# A nanobody against an Rrf2 family regulator

The target is a bacterial Rrf2 family transcriptional regulator: MKKSYIWPKLTRETAKMLSQTAMYAIKAMGFIANYGDGKPVLSRTISAEMNIPQNFLSKIMNRLVQAGYLKSIRGTNGGFMLEHDPNQVSMREIAGLFMNLDELKRCFLGLTRCDGSCSLHKEWAPIMERFEKLLENTSIKKVKINRSTSVKNLEV

The starting binder is a 122-residue nanobody: QVQLVESGGGSAQPGGSLRLSCAVSGSISRLFFMGWFRQAPGKQRELVARIYSSSGSTNYADSVKGRFTISRDNGWNTVYLQSNSLKPEDSAVYYCNVLAQASDEPFMRLYWGQGTQVTVSS

The two are predicted to dock like this:
């Protein structure tokens, strides 16, 4: 029995439109785009600043390199760099590496035989279309999330 | 083993048109998008147009909106770029790309063609 199938409980409880892996990938790409200053960024820095577990992040970073969105720089002062202009990399293409975005258009109630004719589907489909357009129209450059060190300094 | 081959490049005069084609071969189990990038000498490669498999929705660079149209055949074996009202600044090597999962691979990967030259004379 593979332990990867135990995680459905967490996914179901969060009811998120994006998978956890896709969210972490977008956070990592956004960090490099906004805080890397065109220089290699260490994965452990991303892990610490974006609160992403290191072993999980390592797999995400390798997948982004394999897919052609990052390059790995070896040696002292090495790390990960963007392969493309971050203004030309959308949240949609990054999310699509780690989840099936076509599943966002499935029946809201999870019916496997939904043909899209029910009244609930007619309301759900336009919402999902607008969500996908948001992902497409938002580059990873615009994903500027407060770093963990900054959040700690803003305690109330 | 997914291969992309561009064709249809060449020379054009300002205001002219070219139709680029990209033939996609190999076994694909899942397709996310097809698209076109271009790279002029001394510049970074930039997105020109993209079409998503699920919705057919498109995205265009601002520099080509209203002039270029991305399309594909019904089987998603070929993606096209109809390039109208060409300008000298459109001169570049044009690359097609595909984000897809090959049937023998466990992950989606970005595949690139070798490129086709478009030259718009001044």
């Amino acid at each position: 029995m593979k332990k990867s199938y135990i995680w459905p409980k967490l996914t179901r409880e969060t009811a998120k439109m994006l998978s956890q892996t896709a969210m972490y990938a977008i956070k990592a790409m956004g960090f490099i785009a906004n805080y890397g200053d065109g220089k290699p960024v260490l994965s452990r820095t991303i892990s610490a600043e974006m609160n992403i577990p290191q072993n999980f992040l390592s797999k995400i970073m390798n997948r982004l390199v394999q897919a052609g969105y990052l390059k790995s720089i070896r040696g002292t002062n090495g790390g990960f760099m963007l392969e493309h202009d971050p203004n030309q990399v959308s949240m949609r293409e990054i999310a699509g590496l780690f989840m099936n975005l076509d599943e966002l258009k499935r029946c809201f109630l999870g019916l496997t035989r939904c043909d899209g004719s029910c009244s609930l589907h007619k309301e759900w489909a336009p919402i999902m279309e607008r969500f996908e357009k948001l992902l497409e129209n938002t580059s990873i450059k615009k994903v500027k999330i407060n770093r963990s060190t900054s959040v700690k300094n803003l305690e109330v | 083993q997914v291969q992309l081959v561009e064709s249809g490049g060449g020379s054009a005069q300002p205001g002219g048109s070219l139709r680029l084609s990209c033939a996609v071969s190999g076994s694909i189990s899942r397709l996310f998008f097809m698209g076109w990038f271009r790279q002029a000498p001394g510049k970074q490669r930039e997105l020109v147009a993209r079409i998503y498999s699920s919705s057919g929705s498109t995205n265009y660079a601002d520099s080509v909106k209203g002039r270029f149209t991305i399309s594909r055949d019904n089987g998603w074996n070929t993606v096209y770029l109809q390039s109208n009202s060409l300008k000298p600044e459109d001169s570049a090597v044009y690359y097609c790309n595909v984000l897809a999962q090959a049937s023998d691979e466990p992950f989606m990967r970005l595949y690139w063609g070798q490129g086709t030259q478009v030259t718009v004379s001044s």

Numbering runs sequentially along each chain, without an antibody scheme. Nothing here comes from experiment: every structure and binding effect is a computed prediction.

The site is mostly helical. At its centre, target R92 and E93 lie beside G96 and L97. The binder's CDR1 loop sits over this centre, CDR2 reaches toward the helix bearing target E136, and CDR3 extends toward target R63 and Y69. The starting design serves as the current lead until a mutant outranks it.

## The centre, around target R92 and E93

The first mutant combines F32→P, R50→E and S57→E. Binder F32 rests against target R92, E93, G96 and L101, binder R50 forms a salt bridge with target E93, and binder S57 hydrogen-bonds to target R92. The predicted effect on the binder's hold: looser. No reliable pose emerges, and the swaps are dropped. Placing glutamate opposite target E93 may cause repulsion, though the other swaps could also contribute.

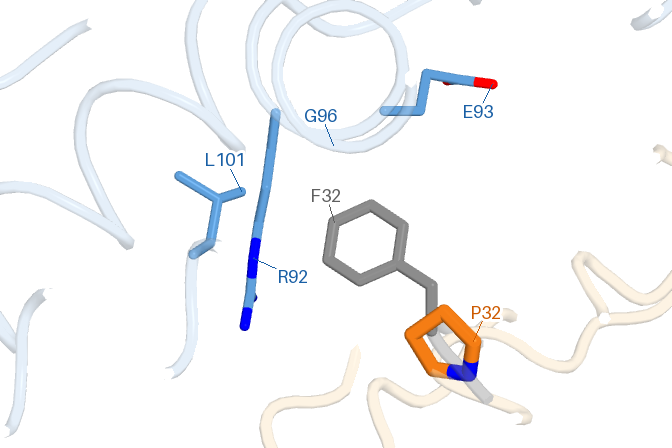
F32→P, overlaid on the earlier pose, with the old side chain gray, the new one orange, and target R92, E93, G96 and L101 blue. Throughout, dashed lines are the polar contacts of just the one model drawn; the description keeps to bonds found in a majority of the models.

Next come F32→N, L99→Q and R109→T. Binder F32 covers the centre, binder L99 leans on target L97, and binder R109 grazes target Q66. Once these swaps are in the sequence, affinity is predicted to be higher, and the mutant becomes the current lead. Binder N32 hydrogen-bonds to target R92. Binder Q99 bonds to the backbone of target E93 while still packing against L97, which binder T109 just brushes. Elsewhere, binder R30 meets target N100 and binder S55 bonds to target E136, while binder S54 loses its bond to target D102. Amides may suit this partly polar surface better than hydrocarbons, but no swap is tested alone.

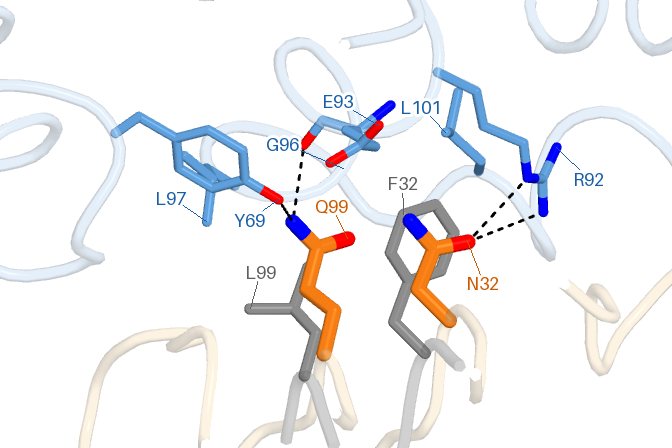
F32→N and L99→Q among target Y69, R92, E93, G96, L97 and L101.

## The acidic helix and the N100 loop

S57→R is paired with L110→V. In the current lead, binder S57 hydrogen-bonds to target E136, and binder L110 lies against target Y69. The binder with both swaps is a far stronger predicted hit, so both carry forward. Binder R57 forms salt bridges with target E129, E132 and E136 and packs against K133 despite their like charges. Binder V110 touches target A67 as well as Y69, and binder N32 moves its bond from target R92 to the G96 backbone. A long, positive side chain amid glutamates is a plausible explanation, although valine may share the credit.

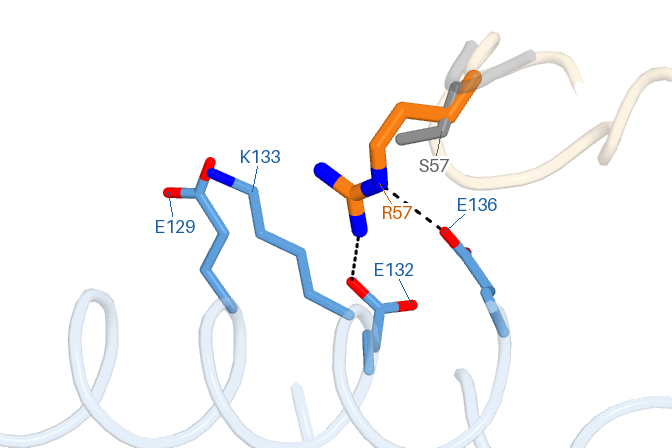
S57→R beside target E129, E132, K133 and E136.

R30→D changes a CDR1 arginine that rests on target N100. This mutant's predicted affinity probably sinks far below that of the current lead, so R30 stays. No dependable pose is found. Aspartate is shorter and oppositely charged, so it may lose the contact or be repelled by nearby target D102.

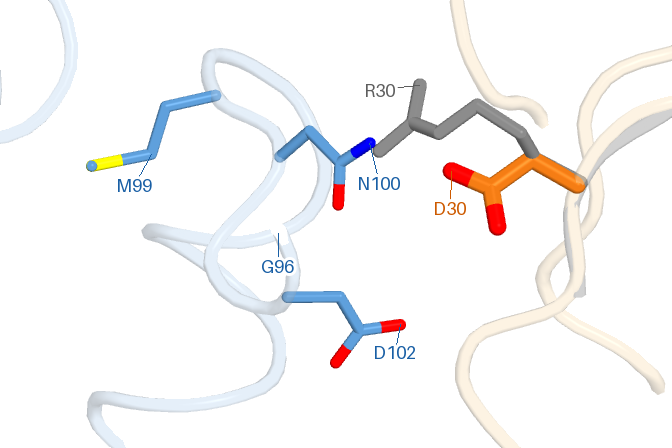
R30→D, overlaid on the earlier pose, near target G96, M99, N100 and D102.

R57→Y and F107→W replace the binder arginine among the target glutamates and a phenylalanine lying against target R63. In the prediction, this looks like a far worse binder, and it is set aside. Binder Y57 packs against target E136 and N137 and bonds to N137, while binder W107 only skims target R63. Binder N32 returns from target G96 to R92. Neutral tyrosine cannot replace the salt bridges, which may explain the decline together with the thinner CDR3 contact.

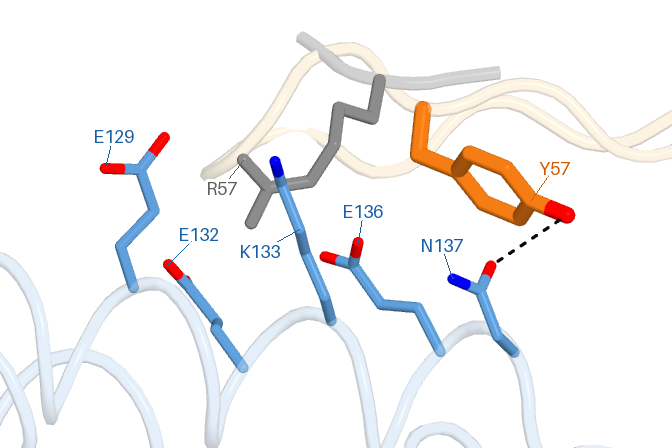
R57→Y beside target E129, E132, K133, E136 and N137.

## The surface between target Y69, E93 and L97

F33→A, Y52→R and Q99→M arrive together. Binder F33 touches target E93, and binder Y52 bonds to target S90 while resting on R92 and E136. Binder Q99 now bonds to target Y69 as well as the E93 backbone, and packs against L97. The expected effect on the hold: far looser. The current lead stays. Without a trustworthy pose the cause is uncertain, though losing aromatic packing and bringing arginine near target R92 could both cost something.

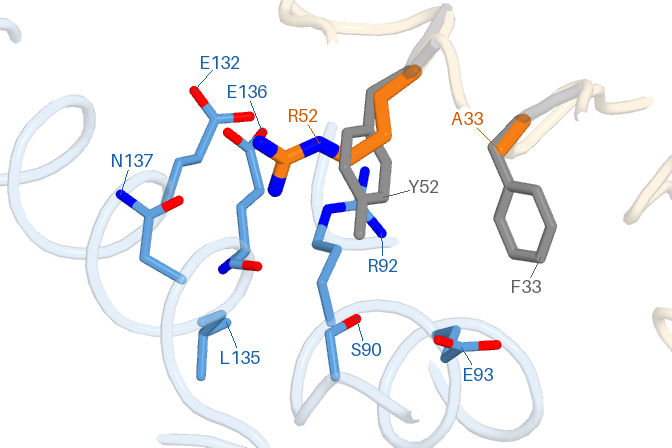
Y52→R and F33→A, overlaid on the earlier pose, with target residues including S90, R92, E93 and E136.

Q99→W alone changes the binder glutamine that links target Y69, E93 and L97. With tryptophan in the sequence, computed affinity is far lower, and glutamine is retained. The mutant has no convincing pose. The bulky ring probably fits poorly, and it cannot reproduce an amide's ability to both donate and accept hydrogen bonds.

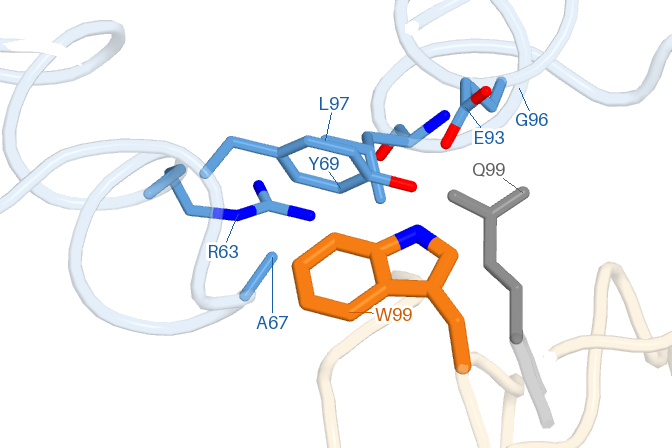
Q99→W near target R63, A67, Y69, E93, G96 and L97.

R50→W and Q99→L alter that same glutamine and the binder arginine that pairs with target E93 and bonds to the Q88 backbone. The binder with these swaps is modelled as a much weaker hit, and neither is kept. Its placement is unresolved, but hydrophobic replacements could leave target E93 covered without polar partners.

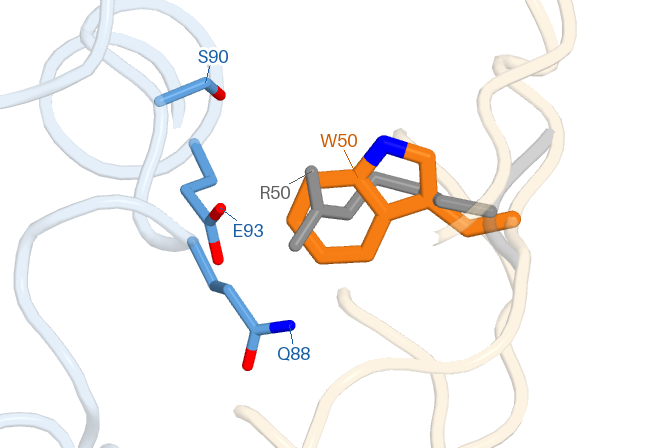
R50→W, overlaid on the earlier pose, beside target Q88, S90 and E93.

Another mutant carries R57→S, Q99→L and V110→R. Binder R57 engages the acidic helix, binder Q99 bonds to target Y69 and E93, and binder V110 sits against target A67 and Y69. Predicted affinity probably falls far below that of the current lead, which stands. Binder S57 bonds to target K133 and E136, and binder L99 merely packs against target E93. Binder R110 touches target Y69, bonds to H84 and forms a salt bridge with E93. Binder N32 loses its bond to target G96, and binder M108 leaves target L97. The new contacts apparently cannot offset the losses.

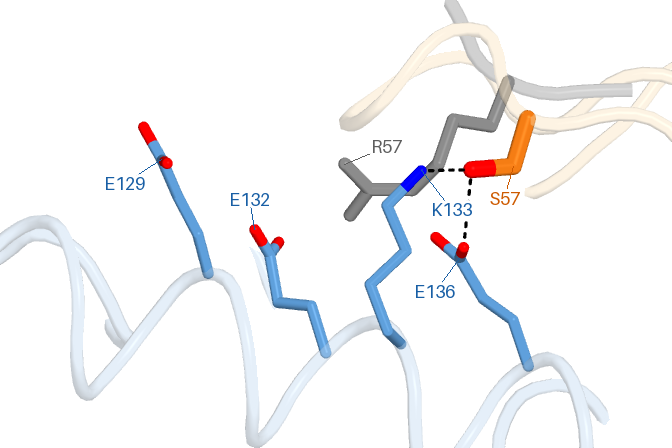
R57→S beside target E129, E132, K133 and E136.

Q99→L also appears with M108→A and T109→R. Besides the glutamine's bonds to target Y69 and E93, binder M108 packs against target L97 and bonds through its backbone to target R63, while binder T109 brushes target Q66, A67 and L97. Computationally, this looks like a much worse binder, and it is discarded. Binder L99 rests on target G96 and L97, binder A108 keeps only the backbone bond, and binder R109 finds no lasting partner. Binder N32 loses its bond to target G96, and binder W112 leaves target H84. Every replacement of Q99 so far accompanies a large predicted decline, suggesting that its hydrogen bonds matter, although leucine is never tested alone.

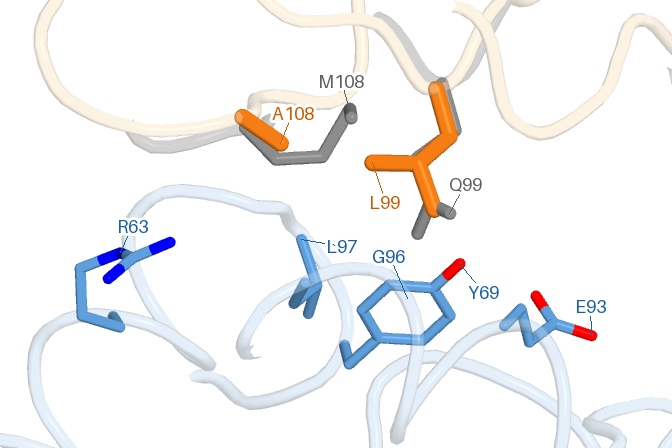
Q99→L and M108→A among target R63, Y69, E93, G96 and L97.

## Along CDR2 and CDR1

T58→A changes a binder residue with no steady target contact. The predicted effect on the hold: tighter, making this mutant the current lead. Alanine makes no steady contact either, but binder N32 trades its bond to target G96 for bonds to the side chain and backbone of R92. That shift also occurs in the mutant carrying R57→Y, so the contacts do not explain the gain.

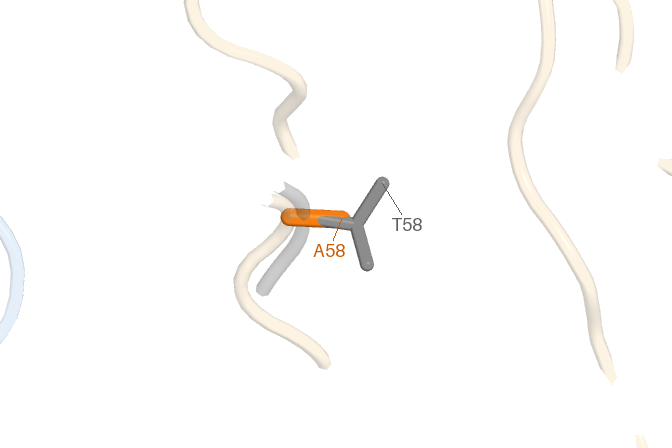
T58→A, with no target residue close enough to be drawn.

Y52→K and N59→R replace the binder tyrosine contacting target S90, R92 and E136 and the asparagine bonded to target N137. Once both are in place, affinity is expected to be far lower, so neither carries forward. No reliable pose results. Extra positive charge seems insufficient near the acidic helix, perhaps because binder position 52 also faces target R92.

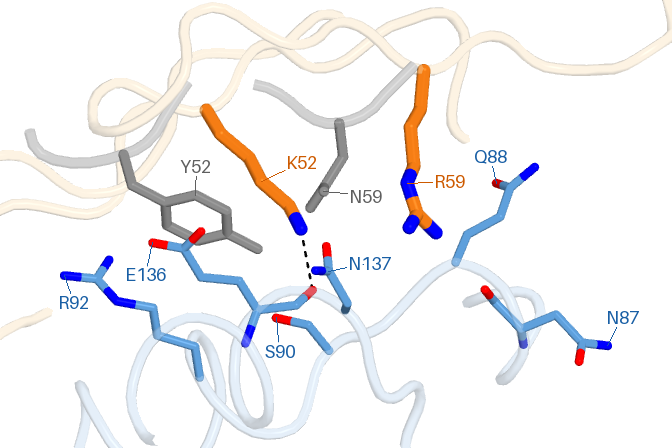
Y52→K and N59→R, overlaid on the earlier pose, with target residues including S90, R92, E136 and N137.

N32→S, Y52→H and N59→I change those same CDR2 residues, plus the binder asparagine bonded to target R92. This binder is a far weaker predicted hit, leaving the current lead in place. Binder S32 bonds to the side chain of target R92 but no longer to its backbone. Binder H52 keeps the ring packing without the bond to target S90, and binder I59 touches target E136 instead of bonding to N137. Bonds from binder R50 to target Q88 and binder Q99 to target Y69 also vanish. A thinner hydrogen-bond network is the likely cause.

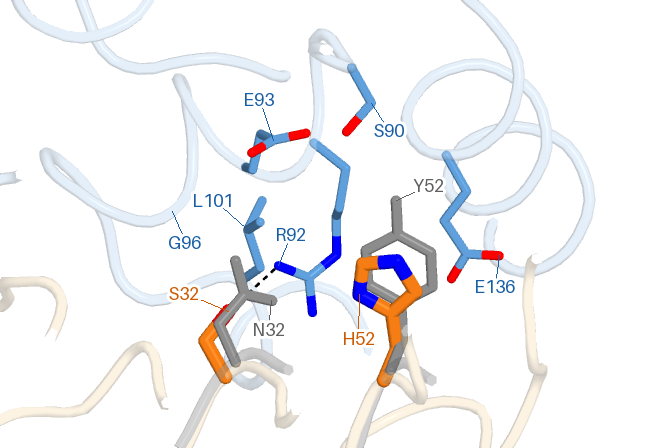
Y52→H and N32→S among target S90, R92, E93, G96, L101 and E136.

N32→Y alone replaces the binder asparagine holding target R92. Its computed affinity probably drops far below the current lead's, and N32 remains. Binder Y32 lies against target G96 and bonds to the L101 backbone. Binder R57 loses its salt bridge to target E129, and binder N59 its bond to target N137. The larger ring may displace the binder enough to disturb CDR2.

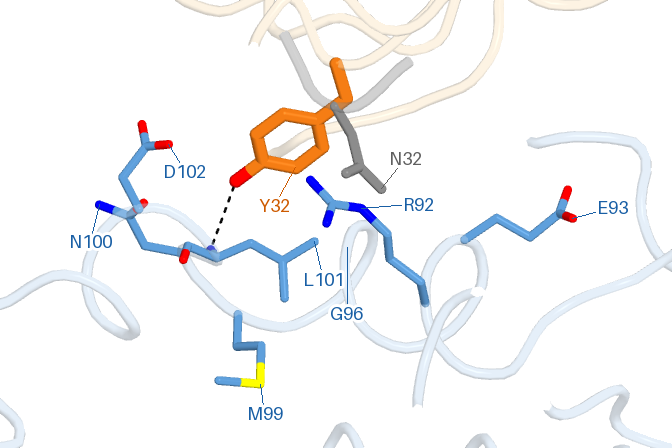
N32→Y with target residues including R92, G96 and L101.

R30→K and S55→V change binder residues that respectively rest on target N100 and bond to target E136. As modelled, this looks like a worse binder, and it is not adopted. Binder K30 only grazes target N100, and binder V55 just reaches target K105. Binder S54 loses its bond to target E132, and binder W112 leaves target H84. Charge alone may not suffice at binder position 30, but the missing serine hydroxyl could equally be responsible.

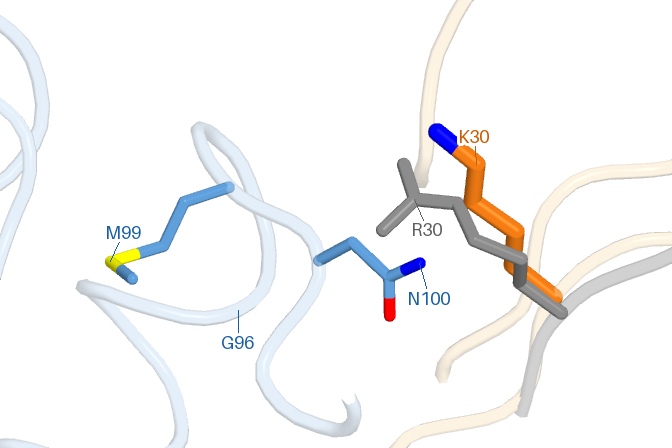
R30→K near target G96, M99 and N100.

## The whole interface

The best design carries F32→N, S57→R, T58→A, L99→Q, R109→T and L110→V, and is predicted to bind far better than the start, with a confidently modelled interface.

Its sequence is: QVQLVESGGGSAQPGGSLRLSCAVSGSISRLNFMGWFRQAPGKQRELVARIYSSSGRANYADSVKGRFTISRDNGWNTVYLQSNSLKPEDSAVYYCNVQAQASDEPFMTVYWGQGTQVTVSS

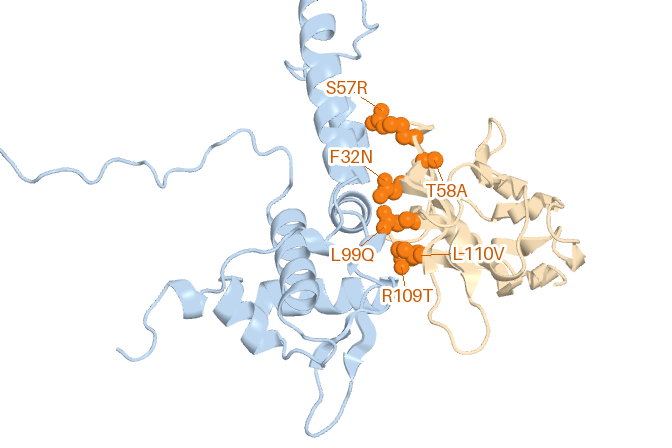
The final complex, with the target pale blue, the binder pale orange and side chains that differ from the start as orange spheres.

The predictions favor amides at the centre: binder N32 for target R92, and binder Q99 for target Y69 and the E93 backbone. They favor arginine at binder position 57 facing the acidic helix, at 50 facing target E93, and at 30 against target N100. Binder Y52, S55 and N59 supply hydrogen bonds, while binder F107, M108, V110 and W112 provide hydrophobic packing along the flank. Many of these preferences rest on combined swaps; alanine at binder position 58 is favored on its own, for unclear reasons.

The predictions argue against large rings at binder positions 32 and 99, aspartate at 30, and combinations that put positive charge at 52 or trade the central hydrogen bonds and salt bridges for hydrophobic contact.